Client: The target is the tubulin-specific chaperone D C-terminal domain-containing protein from Penicillium.

Target sequence: MVFLQDISTVLSDNLHDDRFAIPAVEFVAFLIDSYIPVIPEGLDPSFRKLFTLVQKAHFRSANIARLEAAVKVYAALSRIDSLRDGVLKKMTGLLLHPFPRVRSSAAEYLFVVTDSEIAKYEDWSASPKQLKPQVDNLKISFSLEG

Starting minibinder: MSRKEVEKQLKQFLHLKDVLKDFEDNMFPEVAKYMRSQGRSQSAIDELFRALKNLQKATQDLIDDYKKALQ

In silico complex, binder last:
């Protein structure tokens, strides 16, 4: 994926500009999901840099579109063994996000990438305080799975 | 933003425009072919293409804005 470095460079310099950052993160998510089922070892640093940039892109953001795009990239990156635990930790953190749409999006993608029944069947429109015990159980499940 | 910084950003977005066009012309057909070989739907291929076009549009809009800033 030769041009991932080009996209990452421009994204790093324009991280807070939604006009670029959102479509850039979304395109990368679709691209990774579509084409990188076999990750060459030489691309690991590029994917680790992307993971860091996506975390920065949504950190403390109230923009639902940014958060949903970040979840899509996390789901795609979860296929990379060296990043999977960190990615699952970030996605699980989003299950307690104040916005129900963000919680539901994170849960949907967590089910896709882990097949977790807790992620599938919980009512993610409920308050984060009510959900916290189930999220704690989910974190335990991921540790037993790894 | 200084004129130097605007020129640097414009140069970066112009380069990205070329990279994305090259992807559209030379890589996307191969990615689509690969996706079909893996049983992916045409809808999934169309979503990737739409995401590409959205990023190209954002890139062009930013190029246009930076060119205006240099006038």
């Amino acid at each position: 994926m030769v041009f991932l470095q080009d996209i990452s460079t421009v994204l790093s310099d324009n991280l807070h500009d939604d006009r670029f950052a959102i479509p850039a993160v979304e395109f990368v998510a679709f691209l990774i999901d579509s084409y990188i089922p076999v990750i060459p070892e030489g691309l690991d640093p590029s994917f680790r840099k992307l993971f860091t940039l996506v975390q920065k892109a949504h950190f403390r953001s109230a923009n639902i579109a940014r958060l949903e795009a970040a979840v899509k990239v996390y789901a795609a990156l979860s296929r990379i063994d060296s990043l999977r635990d960190g990615v699952l930790k970030k996605m699980t953190g989003l299950l307690l996000h104040p916005f129900p749409r963000v919680r539901s999006s994170a849960a949907e993608y967590l089910f896709v990438v882990t097949d977790s029944e807790i992620a599938k069947y919980e009512d993610w429109s409920a308050s984060p305080k009510q959900l916290k015990p189930q999220v704690d159980n989910l974190k335990i499940s991921f540790s037993l799975e790894g | 933003m200084s004129r130097k910084e605007v020129e640097k950003q414009l140069k970066q977005f112009l380069h990205l425009k070329d990279v994305l066009k090259d992807f559209e012309d030379n890589m996307f057909p191969e990615v689509a072919k690969y996706m079909r070989s893996q049983g992916r739907s045409q809808s999934a291929i169309d979503e990737l293409f739409r995401a590409l076009k959205n990023l190209q549009k954002a890139t062009q809009d930013l190029i246009d804005d930076y060119k205006k800033a240099l006038q």

Consultant: All structures and outcomes here come from comparing computed models, not from measurement.

Client: What do L16F and V31I, in the binder's first helix, do?

Consultant: The modelled interaction gets stronger, and this design becomes the parent. Phe16 covers the target's Ile7, Val10 and Phe20 as leucine did, perhaps filling that hydrophobic patch more fully. Ile31 only grazes the target's Tyr35, where valine was packed. Binder Gln12 gains contacts while His15 loses a hydrogen bond, so the credit is hard to assign.

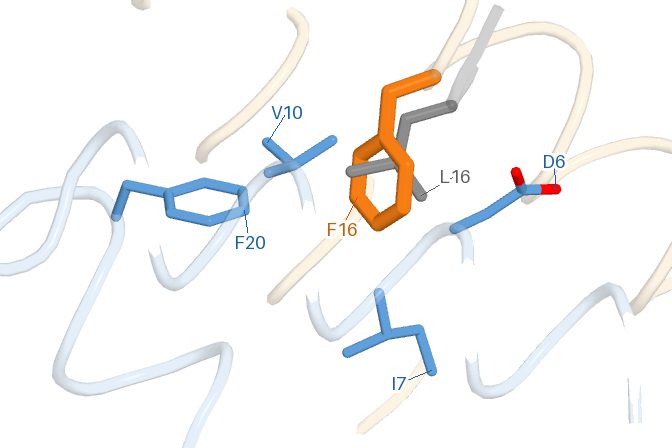
L16F beside target Asp6, Ile7, Val10 and Phe20, with the old side chain gray, the new one orange and the target's residues blue. Throughout, dashed lines are the polar contacts of just the one model drawn; the discussion ignores those that don't recur across predictions.

Client: Next come F23L in the first helix and L52E in the second.

Consultant: Predicted binding stays about level, so the parent stands. Leu23 keeps the target's Phe3 and Phe27 but lets go of its Leu31. Glu52 still rests on target Phe27, possibly through its carbon stem.

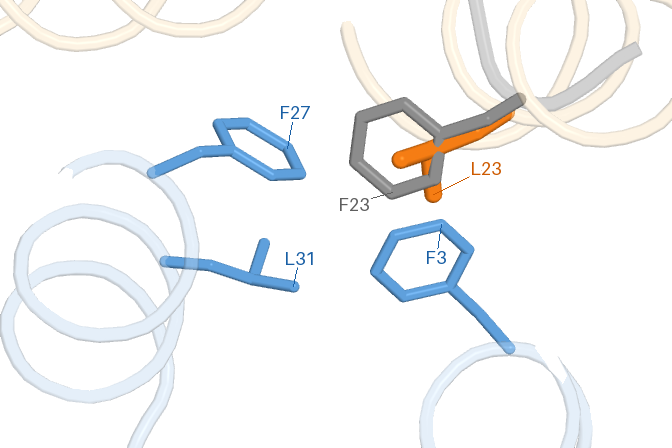
F23L with target Phe3, Phe27 and Leu31.

Client: How about Y34M in the first helix with L52Y?

Consultant: This pair is predicted to bind better and becomes the parent. Met34 holds the target's Tyr35 but gives up its Val38. Tyr52 meets target Phe27 as leucine did, now ring against ring. That could help, though the contacts don't clearly explain the gain.

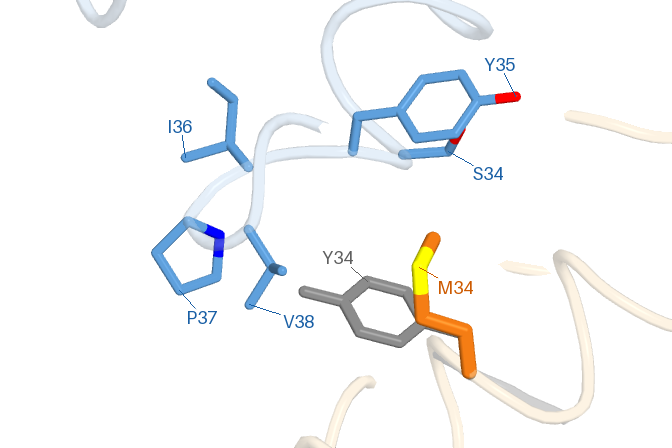
Y34M with target Ser34, Tyr35, Ile36, Pro37 and Val38.

Client: And F16E with L48F, in the second helix?

Consultant: The prediction hardly moves, and the parent stays. Glu16 loses the target's Ile7 and Phe20 and brings a like charge near its Asp6. Phe48 keeps leucine's hold on target Phe27, Phe30 and Leu31 and adds Ser34, so a gain may be offsetting a loss.

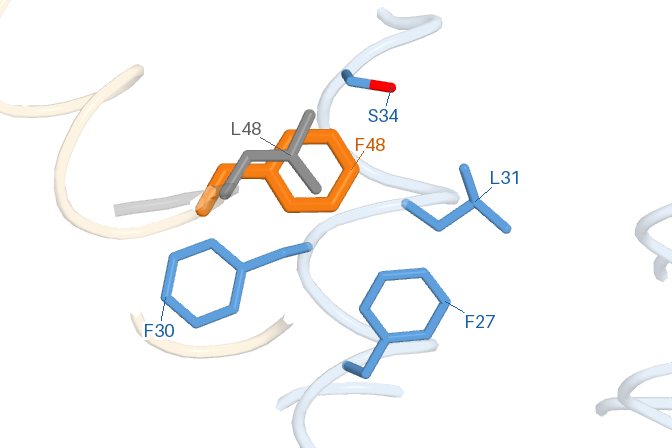
L48F with target Phe27, Phe30, Leu31 and Ser34.

Client: What follows from M27L, in the first helix, and Y52R?

Consultant: Little changes in the modelled interaction, and neither is kept. Leu27 takes over methionine's contacts with the target's Met1 and Phe3. Arg52 still lies against target Phe27, suggesting that a ring is optional there.

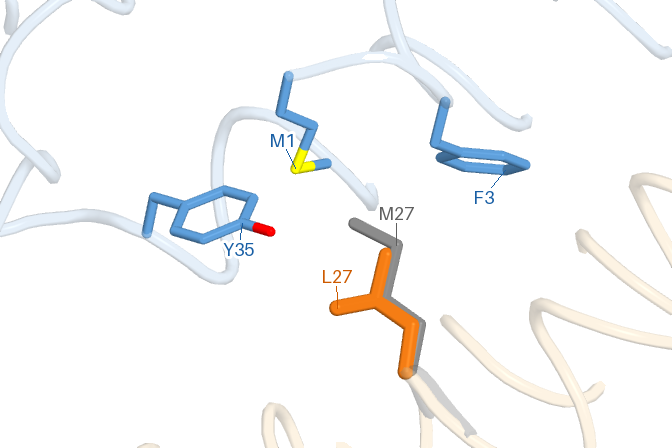
M27L with target Met1, Phe3 and Tyr35.

Client: Suppose the second helix takes Y52F and L55V.

Consultant: It is predicted to bind much like the parent, which remains. Phe52 meets the target's Phe27 without the hydroxyl. Leu55 spanned target Phe20, Pro23, Ala24 and Phe27; the shorter valine reaches only Pro23 and Phe27, which is apparently enough.

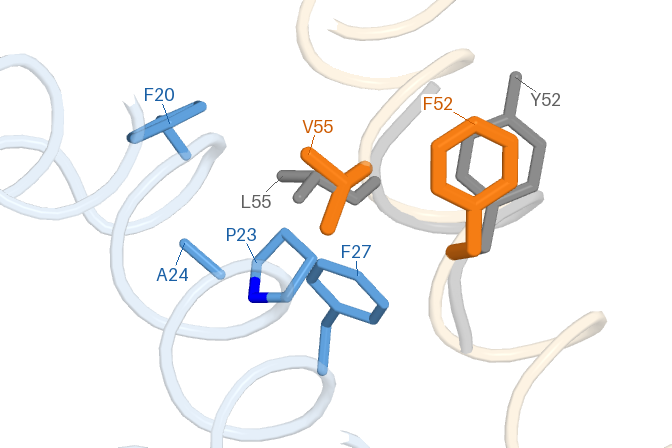
L55V and Y52F with target Phe20, Pro23, Ala24 and Phe27.

Client: What about R40K, in the loop between the helices, with L55F?

Consultant: The modelled interaction holds steady, so the parent does too. Lys40 lacks arginine's salt bridge to target Asp33, but still hydrogen-bonds to the backbone there and at Ile36, adding Ser34. Phe55 keeps all of leucine's partners, so a ring seems to fit.

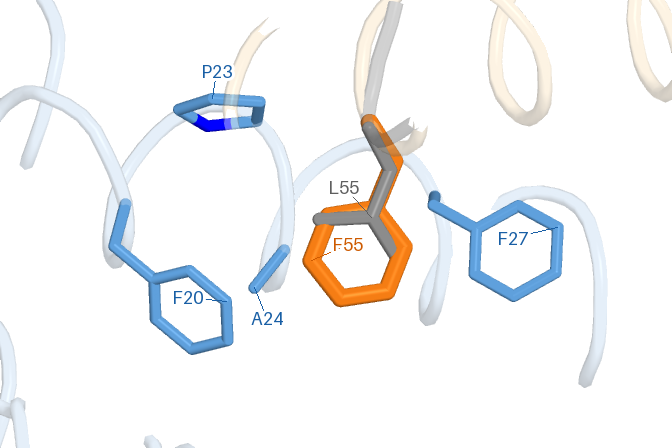
L55F with target Phe20, Pro23, Ala24 and Phe27.

Client: The next step combines F13H, in the first helix, and L55I.

Consultant: There is no real shift in predicted binding, and no new parent. The more polar His13 keeps the target's Phe20 but loses its Val10 and Asn14. Ile55 misses target Pro23 yet stays on the aromatic rings, which may suffice.

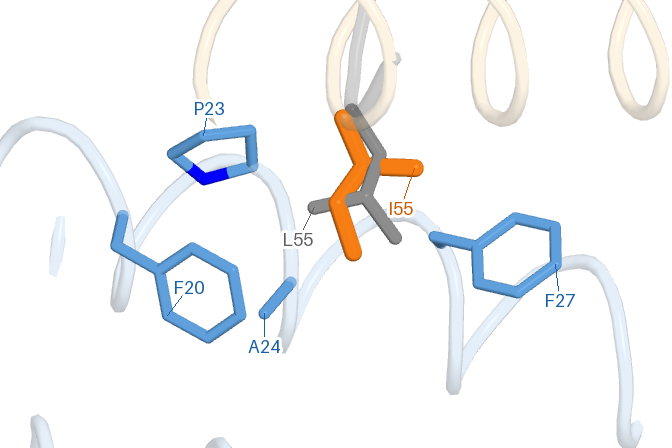
L55I with target Phe20, Pro23, Ala24 and Phe27.

Client: How do Q12M in the first helix and A51G in the second fare?

Consultant: They are predicted to leave binding about unchanged and are set aside. Met12 trades hydrogen bonds to the target's Asp13 and Asn14 for packing on Asp13, retaining Val10. Without alanine's methyl, Gly51 only skims target Phe27 and Phe30.

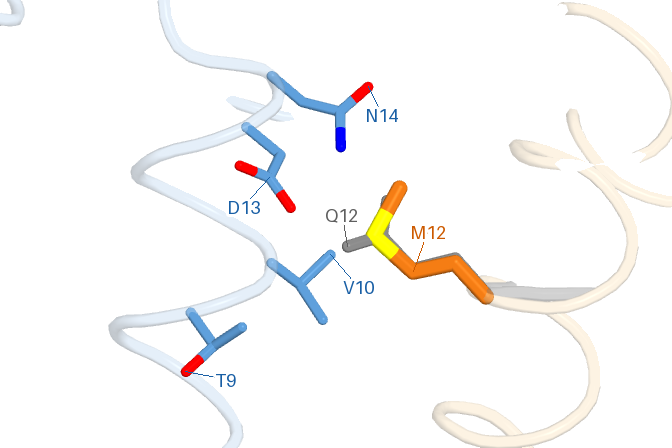
Q12M with target Thr9, Val10, Asp13 and Asn14.

Client: And F16T with the second-helix replacement E47Q?

Consultant: The model puts them level with the parent, which stays. The smaller Thr16 loses target Ile7 but keeps Val10 and Phe20. Gln47 lies on target Phe30 as glutamate did, so that negative charge looks dispensable.

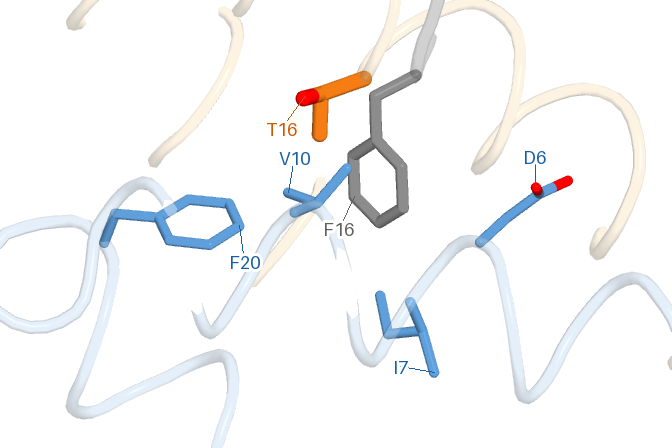
F16T with target Asp6, Ile7, Val10 and Phe20.

Client: What happens with M27Q and E47M?

Consultant: Predicted binding is much the same, so neither carries forward. The polar Gln27 keeps the target's Phe3 and loses its Met1. Met47 sits on target Phe30, which appears to accept polar and nonpolar neighbours from this position.

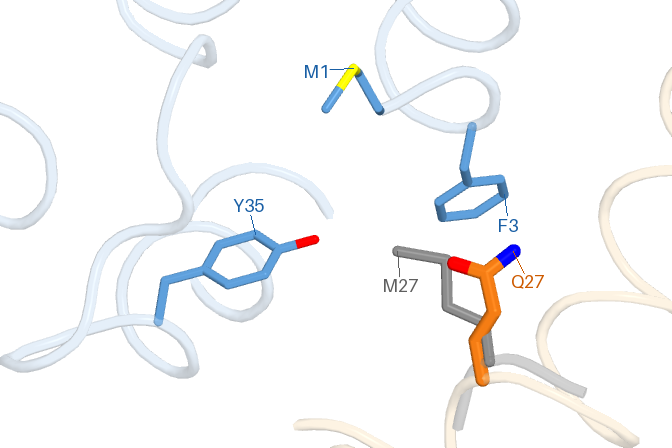
M27Q with target Met1, Phe3 and Tyr35.

Client: Now F23L returns, alongside L48E.

Consultant: The modelled interaction gets weaker, and the parent is retained. Leu23 preserves contact with target Phe3 and Phe27. Glu48 abandons the target's Phe27 and Leu31 and just brushes Phe30. Since F23L was tolerated in another pairing, the likelier cause is a charge facing this hydrophobic patch.

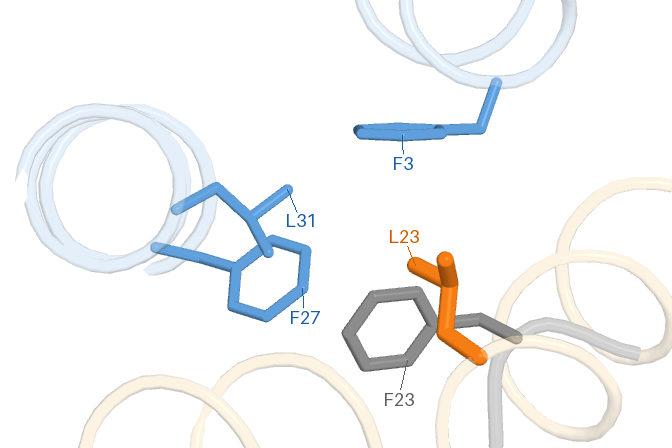
F23L with target Phe3, Phe27 and Leu31.

Client: What of E47K with L55R?

Consultant: That design is predicted to bind far worse and is dropped. It has no reliable modelled placement, so its contacts can't be read. Glu47 lay on target Phe30, and Leu55 among target Phe20, Pro23, Ala24 and Phe27. Burying arginine in that nonpolar site is a plausible cause, but the lysine may contribute.

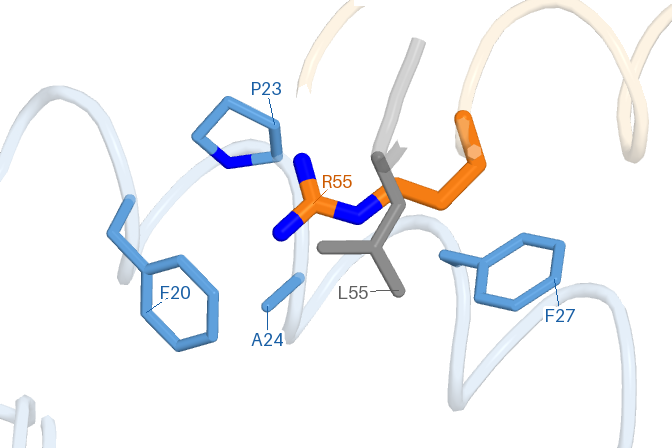
L55R with target Phe20, Pro23, Ala24 and Phe27.

Client: How does F23H do with I31V?

Consultant: The modelled interaction is comparable, leaving the parent in place. His23 keeps the target's Phe3 but loses its Phe27. Val31 slips off target Tyr35 and only grazes Ser34. Neither lost contact seems essential.

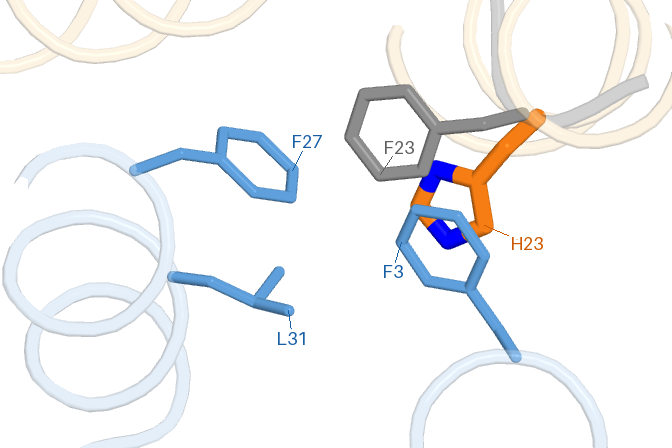
F23H with target Phe3, Phe27 and Leu31.

Client: And Q12L with R40W?

Consultant: Together they are predicted to weaken binding, so the parent continues. Leu12 swaps hydrogen bonds for packing on target Val10 and Asp13, resembling the tolerated methionine. Trp40 leans on target Asp33 and Ser34, forfeiting the salt bridge and backbone hydrogen bonds. Lysine kept such backbone bonds, so their loss is the likelier explanation.

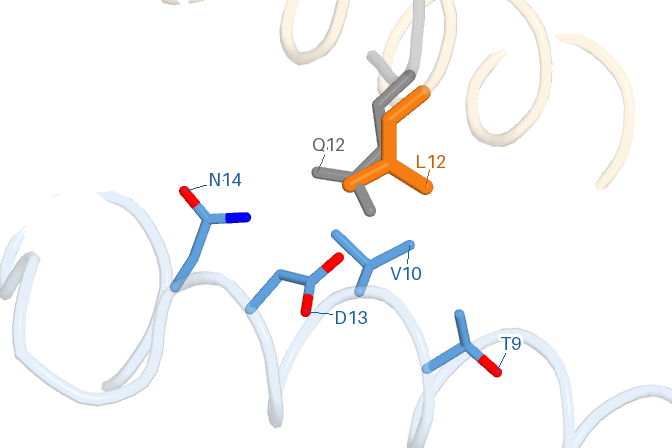
Q12L with target Thr9, Val10, Asp13 and Asn14.

Client: What about M34L and M35T, late in the first helix?

Consultant: Predicted binding barely differs, and they aren't adopted. The methionines touched the target's Tyr35 and Ser34 respectively; neither shorter replacement makes lasting contact. Binder Gln38 picks up target Pro37, and binder Arg40 bonds to the backbone of target Ser34, perhaps compensating.

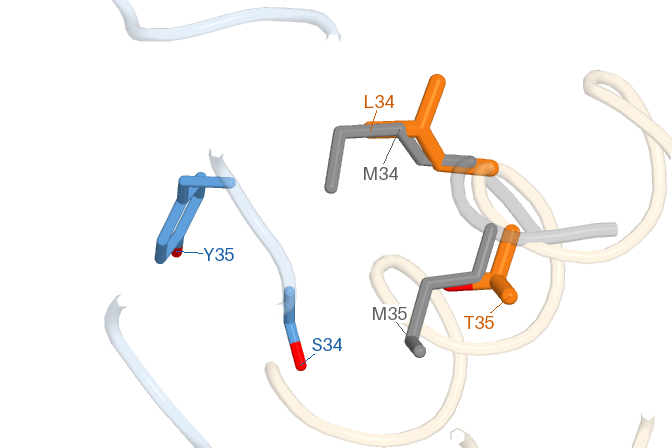
M34L and M35T with target Ser34 and Tyr35.

Client: Which design is best overall?

Consultant: The one carrying L16F, V31I, Y34M and L52Y, which is predicted to bind better than the start.

Final sequence: MSRKEVEKQLKQFLHFKDVLKDFEDNMFPEIAKMMRSQGRSQSAIDELFRAYKNLQKATQDLIDDYKKALQ

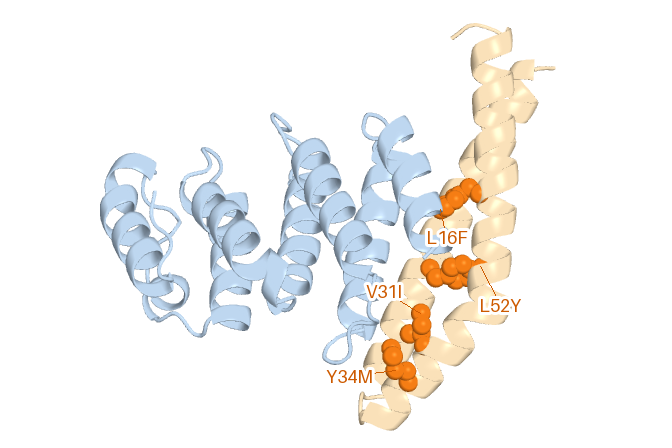
The final complex, with the target pale blue, the binder pale orange and the side chains that differ from the start as orange spheres.

Client: So what does this target want from a binder?

Consultant: The predictions favor hydrophobic coverage of its Phe20, Phe27 and Phe30, especially from binder positions 48 and 55. Leucine or phenylalanine suits both, and 55 also accepts valine or isoleucine. At binder position 40, they favor arginine or lysine bonding to the target backbone around Asp33.

Binder Phe13, Phe16 and Phe23 extend the coverage toward target Val10 and Phe3, though each tolerates a polar replacement, as do binder positions 27 and 52. At the margins, binder Gln9 and Gln12 hydrogen-bond to target Asn14, and binder Asp65 pairs with target Arg19.

The models argue against glutamate at binder position 48, tryptophan at 40, and arginine at 55 combined with lysine at 47. Because every replacement came paired, these single-position preferences remain inferences.